# Nanobody side chains at the surface of a cupin

The target is a cupin type-2 domain-containing protein from Haloferax sulfurifontis.

Target sequence: MVEHAALADLPPVMHASVFETDRPKTVRLRLEAGDEVPAHSHPGFDIVFHVVDGRMELTLDGETHEVAAGELMRFGGDRDISPRAPVDCSAVLVFAPTADD

Starting nanobody sequence: QVQLQESGGGLVQAGGSLRLSCAASGSDIVIFSADWDRQAPGKQRELVATITSGGSTKYADSVKGRFTISRDNAKNTVYLQMNSLKPEDTAVYYCNAKIIDRFFGIADYWGQGTQVTVSS

Modelled complex:
Amino acid sequence: MVEHAALADLPPVMHASVFETDRPKTVRLRLEAGDEVPAHSHPGFDIVFHVVDGRMELTLDGETHEVAAGELMRFGGDRDISPRAPVDCSAVLVFAPTADD
Amino acid sequence: QVQLQESGGGLVQAGGSLRLSCAASGSDIVIFSADWDRQAPGKQRELVATITSGGSTKYADSVKGRFTISRDNAKNTVYLQMNSLKPEDTAVYYCNAKIIDRFFGIADYWGQGTQVTVSS
Repeated sequence: MVEHAALADLPPVMHASVFETDRPKTVRLRLEAGDEVPAHSHPGFDIVFHVVDGRMELTLDGETHEVAAGELMRFGGDRDISPRAPVDCSAVLVFAPTADD
Repeated sequence: QVQLQESGGGLVQAGGSLRLSCAASGSDIVIFSADWDRQAPGKQRELVATITSGGSTKYADSVKGRFTISRDNAKNTVYLQMNSLKPEDTAVYYCNAKIIDRFFGIADYWGQGTQVTVSS
């Protein structure tokens, strides 16, 4: 099955599933200026975090990274992550299941 | 599954204090924002206090200066510190929260309520 989506068609809410499939799970996260998601982890996944509008401050296990529009980060879901929005912003996240030994 | 559990209600004399707790339980979840509401007998539910994801707070005029909402993100818990209690504060207090799951999905949850009774 092939799915196709335009980010512009997604509703203007915090969370939107980009595709119906959960493998991989693909999410558009939208935050308003001043929003902060408390640190939490995503066991069983590697995460690609692609900021598409604005910028986010992404704290990974206490270390803060600035991610601007057009930039990506990749990290393991076993980390505690906390995105913060200094400005209105959005990102696309892909949750890729890990292949553990 | 995700649940909100309130505690700390009870009977207290006027002028006294109570601290309500609202704990969120579940795997890989966090509280984004939370409210405390109350409903006295024969009255409509009233918003008492709000705390946003960024930590900003807002209070009903009737409780300003007496009640404080706070959060402990490490414990997934929101508190309502109620000081200088009056008989008019007698109500069932409800916690509700927006909770984020491991995929940044967000949903609203409500607790069952805890009774606060203030005697004169």

All structures and binding outcomes described here are computed, not measured.

## The binding loops and their aromatic residues

F32L+F104Y (numbered sequentially along the chain) makes predicted binding far weaker than that of the starting binder, which serves as the reference until a variant surpasses it. In the reference, F32 of CDR1 rests against target M14, D35, E36 and V37, while F104 of CDR3 occupies a pocket lined by target L29, V37, H40, H42, P83, L93 and F95. The variant cannot be placed reliably. Leucine may cover too little surface, or tyrosine's hydroxyl may fit the largely nonpolar pocket poorly.

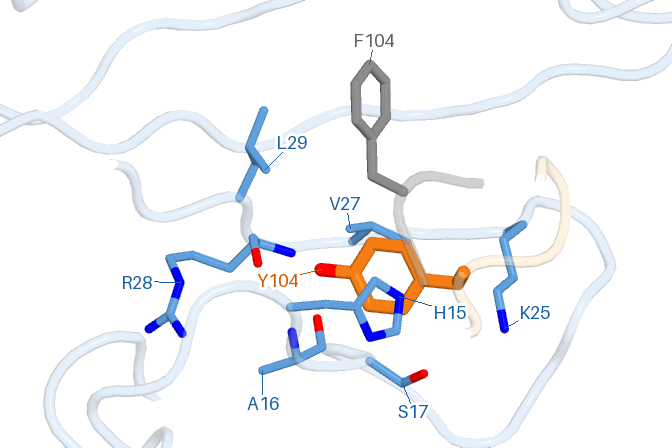
F104Y overlaid on the reference pose, with the old side chain gray, the new one orange and target residues, including K25, V27 and L29, blue. These views use one predicted model apiece and draw its polar contacts as dashes; the text goes by what most predictions agree on, which may be fewer bonds.

The model says R102H+F103W greatly weakens the interface. In CDR3, histidine keeps arginine's backbone hydrogen bond to target H42. Tryptophan keeps phenylalanine's contacts with target K25, F45 and F95 and adds a backbone bond to H15. However, binder D28 leaves target P43 and binder D101 loses its backbone bond to target H40, suggesting that the swaps disturb their surroundings.

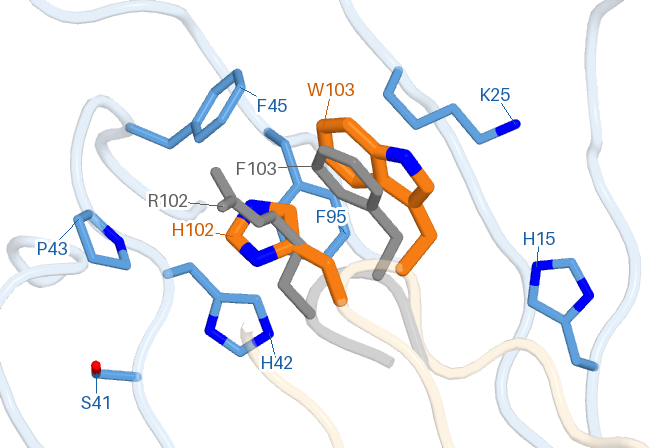
R102H+F103W beside target H15, K25, H42, F45 and F95.

After D28V+S53T, modelled binding moves sharply downward. In the reference, binder D28 touches target P43, and S53 of CDR2 hydrogen-bonds to target D35 and the backbone of E36. Threonine's extra methyl might crowd those bonds, but the variant's position is too uncertain to tell.

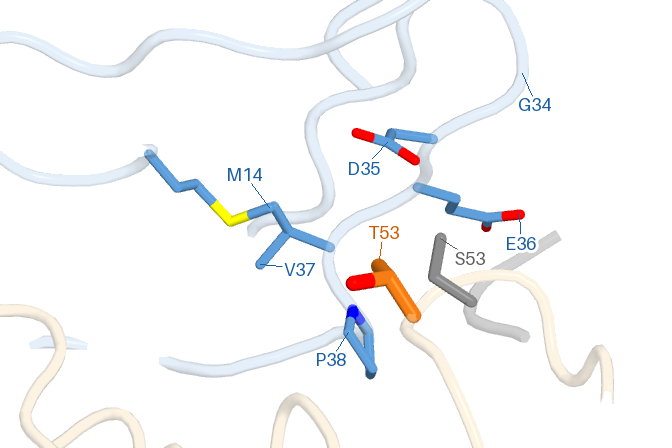
S53T near target D35, E36 and V37.

Following F104T+G105L, the complex shows severely impaired predicted binding and has no dependable arrangement. Threonine is probably too small for the pocket that F104 fills, while leucine adds bulk and restricts the backbone where binder G105 only grazes target H15.

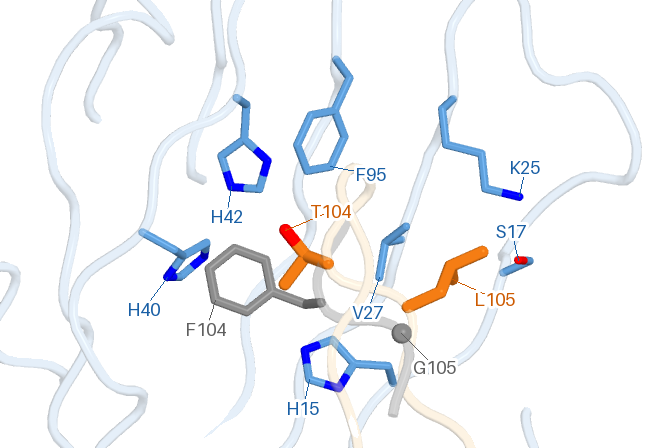
F104T+G105L among target H15, H40, H42 and F95.

Computed affinity following F32R+S53R decreases steeply. Both positions face the acidic target residues D35 and E36, yet the positive charges yield no trustworthy pose. Charge complementarity seems insufficient to replace a fitted ring and a small hydrogen-bonding group.

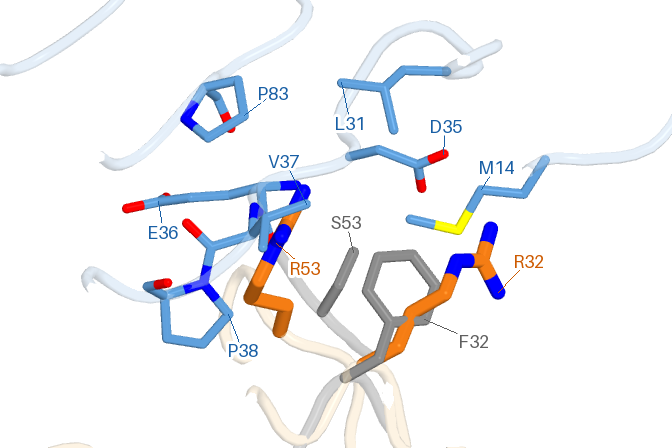
F32R+S53R overlaid on the reference pose, beside target M14, D35, E36 and V37.

F103M+F104E makes predicted binding much weaker. The swaps remove both CDR3 rings that meet target F95 and its neighbors, and the new contacts are unresolved. Burying glutamate in the F104 pocket would probably be costly, because a charged group must shed its water to enter.

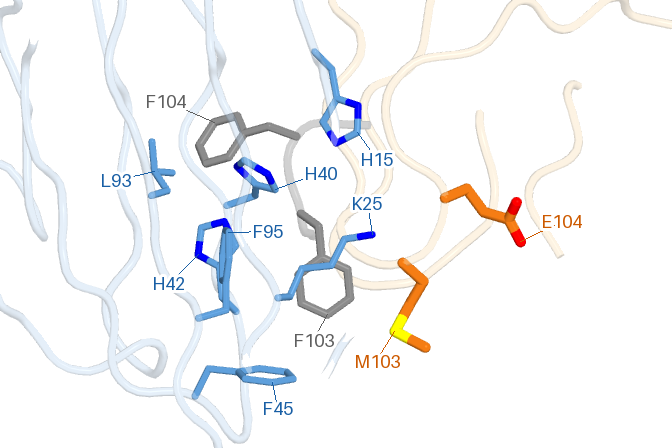
F103M+F104E overlaid on the reference pose, among target K25, F45, L93 and F95.

According to the model, R102H+F103Y greatly weakens the interface. Tyrosine still lies against target K25, F45 and F95, and the backbone bond to target H42 survives. As with R102H+F103W, binder D101 loses its bond to target H40. The shared histidine or the enlarged ring could be responsible.

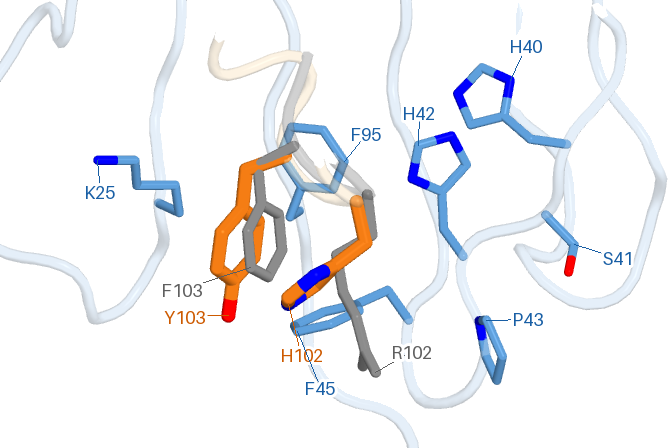
R102H+F103Y beside target K25, H40, H42, F45 and F95.

Modelled binding drops far below the reference after I100S+G105N, with no reliable placement. Binder I100 covers the nonpolar target residues M14 and V37, which a small polar serine would probably do poorly. Asparagine's separate effect near target H15 is unknown.

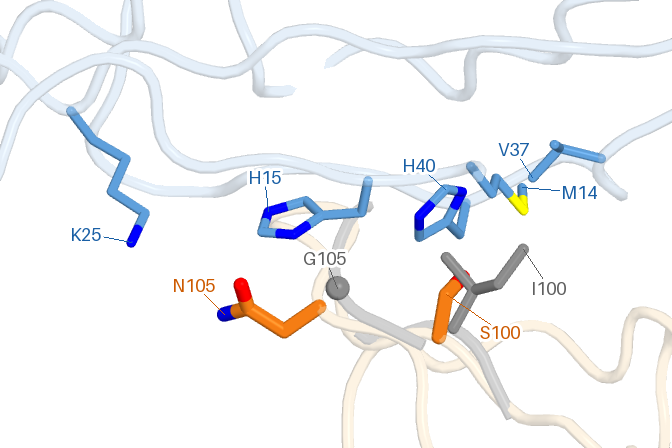
I100S+G105N overlaid on the reference pose, near target M14, H15 and V37.

Following R102H+F103K, the complex shows greatly impaired predicted binding. Its geometry is uncertain, but lysine would bring a positive charge toward target K25 and remove the ring that meets F45 and F95. Again, the contribution of R102H cannot be separated.

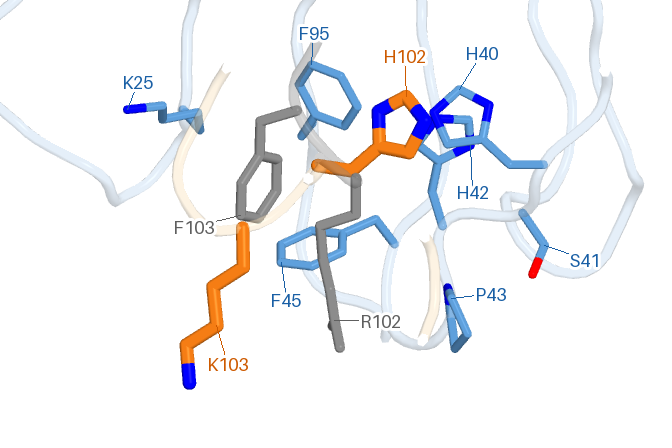
R102H+F103K overlaid on the reference pose, beside target K25, H42, F45 and F95.

Expected affinity following S53H+D101S decreases sharply, and no clear pose emerges. Histidine may be too bulky to reproduce serine's bonds to target D35 and E36. Binder D101 bonds to target H40 through its backbone, which in principle depends less on the side chain.

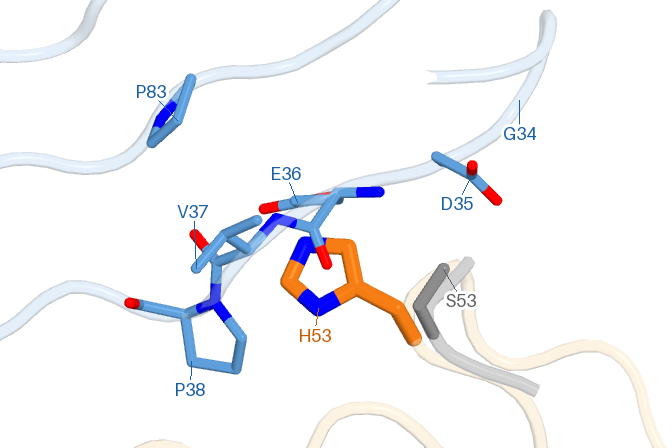
S53H overlaid on the reference pose, near target D35, E36 and P38.

## The patch around target M14

I100V makes predicted binding stronger, and this variant becomes the reference. Valine touches target M14 and V37 just as isoleucine does, keeping a branched nonpolar shape with one carbon fewer. It may fit more comfortably, although the unchanged contacts do not explain the gain.

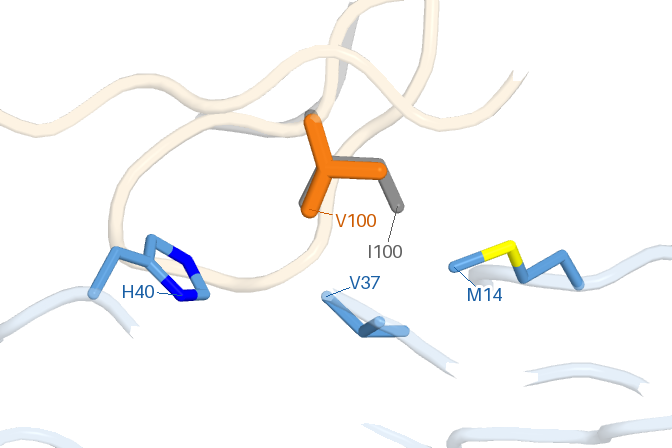
I100V beside target M14, V37 and H40.

The model says I106K weakens the interface, so I106 stays. Either side chain at this CDR3 position reaches target M14. Isoleucine's compact hydrocarbon plausibly suits methionine better than a flexible, charged lysine does.

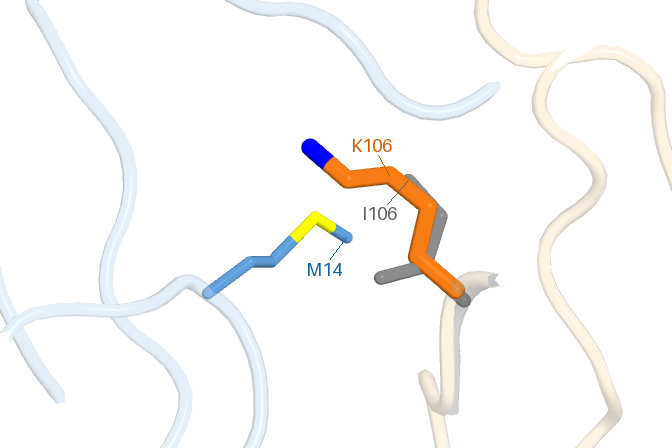
I106K beside target M14.

## The rim at target H15 and H40 to P43

After D28N+G105E, modelled binding moves upward, and both swaps join I100V in the reference. Asparagine keeps the contact with target P43 and adds hydrogen bonds to the side chain and backbone of S41; unlike aspartate, its amide can donate as well as accept. Glutamate lies against target H15, which glycine hardly reaches. Either swap, or both, may supply the gain.

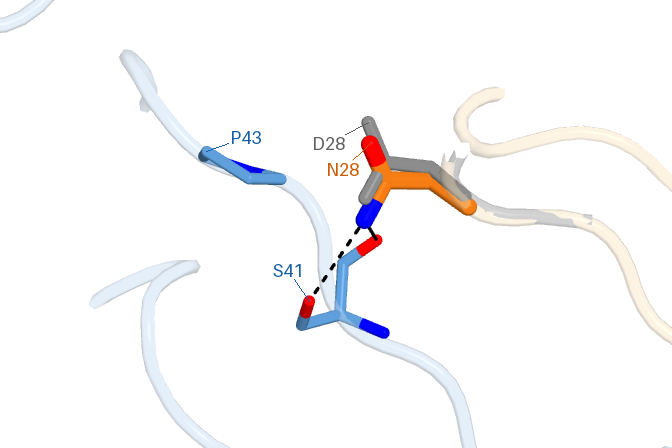
D28N beside target S41 and P43.

Following D101S+R102Q, the complex shows improved predicted binding, and both swaps are carried forward. Binder positions 101 and 102 give up their backbone bonds to target H40 and H42, although glutamine still leans on H42 and the backbone of binder F103 now bonds to it. Binder N28 loses its contact with target P43 and its bond to the S41 backbone. These losses make the gain hard to explain, but the tolerance of D101S here points toward histidine as the problem in S53H+D101S.

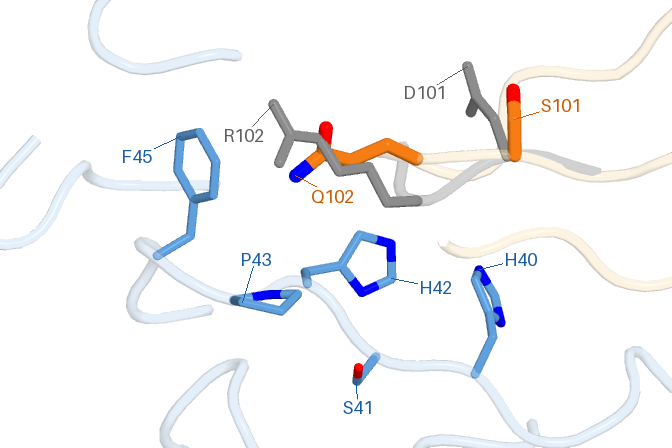
D101S+R102Q along target H40, S41, H42 and P43.

## The pocket's flanks at target V37 and K25

Computed affinity following S53R+V100H falls far below that of the updated reference. The variant cannot be positioned with confidence. Larger polar groups replace both the serine bonded to target D35 and E36 and the valine against M14 and V37, so crowding at either site is plausible.

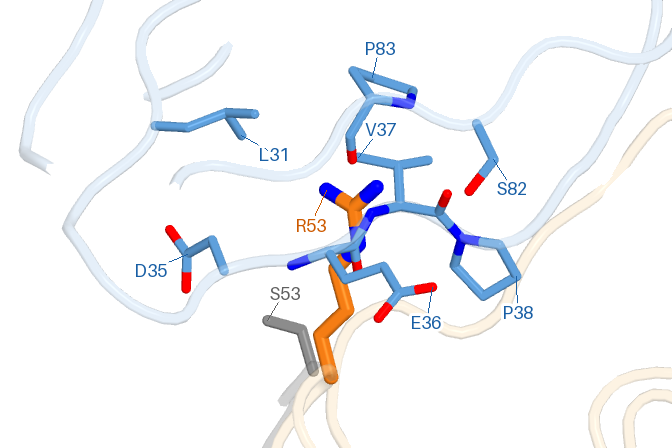
S53R overlaid on the reference pose, near target D35, E36, V37 and P83.

F103D makes predicted binding weaker. Aspartate gains a salt bridge to target K25 and a hydrogen bond to H15, and keeps the contact with F95 and the backbone bond to H42, but no longer reaches F45. The new polar interactions apparently do not repay the loss of the aromatic surface.

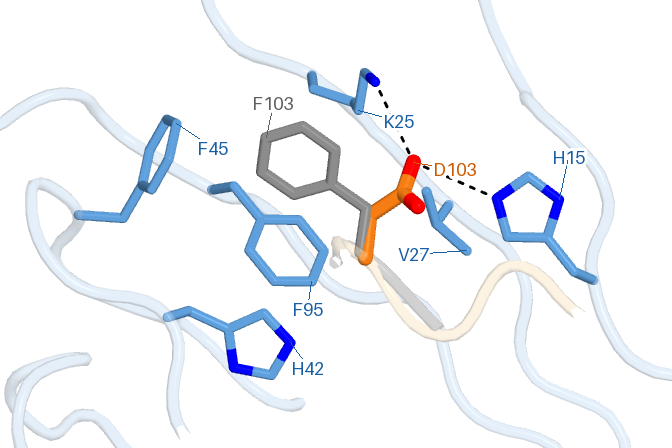
F103D among target H15, K25, H42, F45 and F95.

In the model, G54S+V100A weakens the interface. Binder position 54 in CDR2 only skims target G34 either way, whereas alanine loses target M14 and scarcely reaches V37. Binder S53 also loses its bond to target D35, and binder F104 loses a contact that the reference makes with target I81. Gains around target H40 and P43 do not compensate. Alanine is probably too short, though its effect is not isolated.

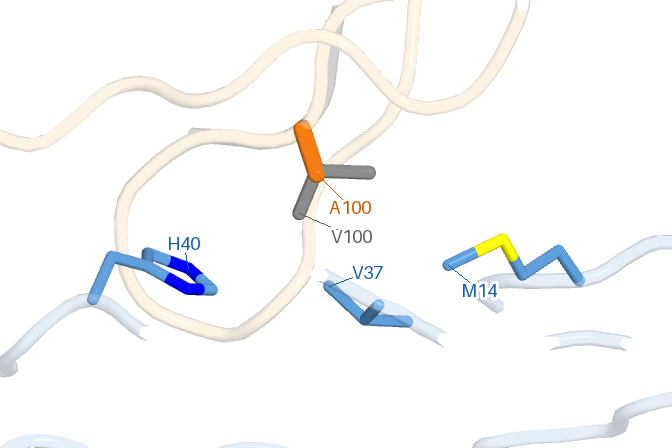
V100A beside target M14, V37 and H40.

## The interface as a whole

The best design carries D28N+I100V+D101S+R102Q+G105E. It is predicted to bind far better than the start, with a confidently modelled interface.

Final sequence: QVQLQESGGGLVQAGGSLRLSCAASGSNIVIFSADWDRQAPGKQRELVATITSGGSTKYADSVKGRFTISRDNAKNTVYLQMNSLKPEDTAVYYCNAKIVSQFFEIADYWGQGTQVTVSS

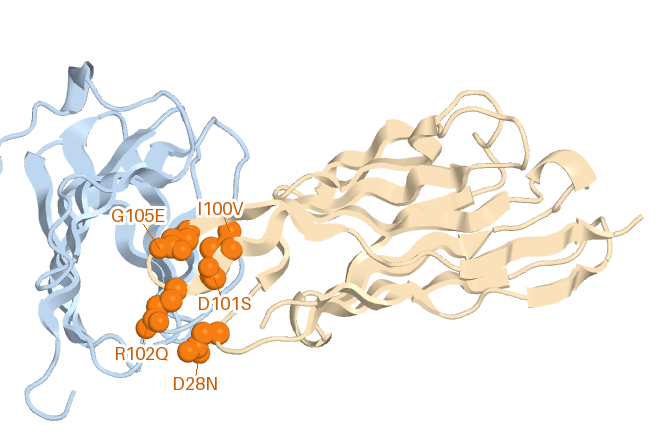
The final complex, with the target pale blue, the binder pale orange and side chains that differ from the start as orange spheres.

The predictions favor a binder built around phenylalanines: F104 in the largely nonpolar pocket, F103 against target K25, F45 and F95, and F32 across target M14 and D35 to V37. Beside target M14 they favor branched nonpolar residues, with valine at binder position 100 and isoleucine at 106. A small hydrogen-bonding serine at 53 suits target D35 and E36. Binder V30 and framework N73 also touch target P38, but alternatives there are untested.

The rim accepts polar changes, with binder N28 plus E105 and S101 plus Q102 each supported as a pair. The predictions argue against aspartate at 103 and lysine at 106. Less directly, since these swaps come in pairs, they also argue against replacing F32 or F104, enlarging S53 or F103, placing histidine at 102, or making position 100 polar or very small.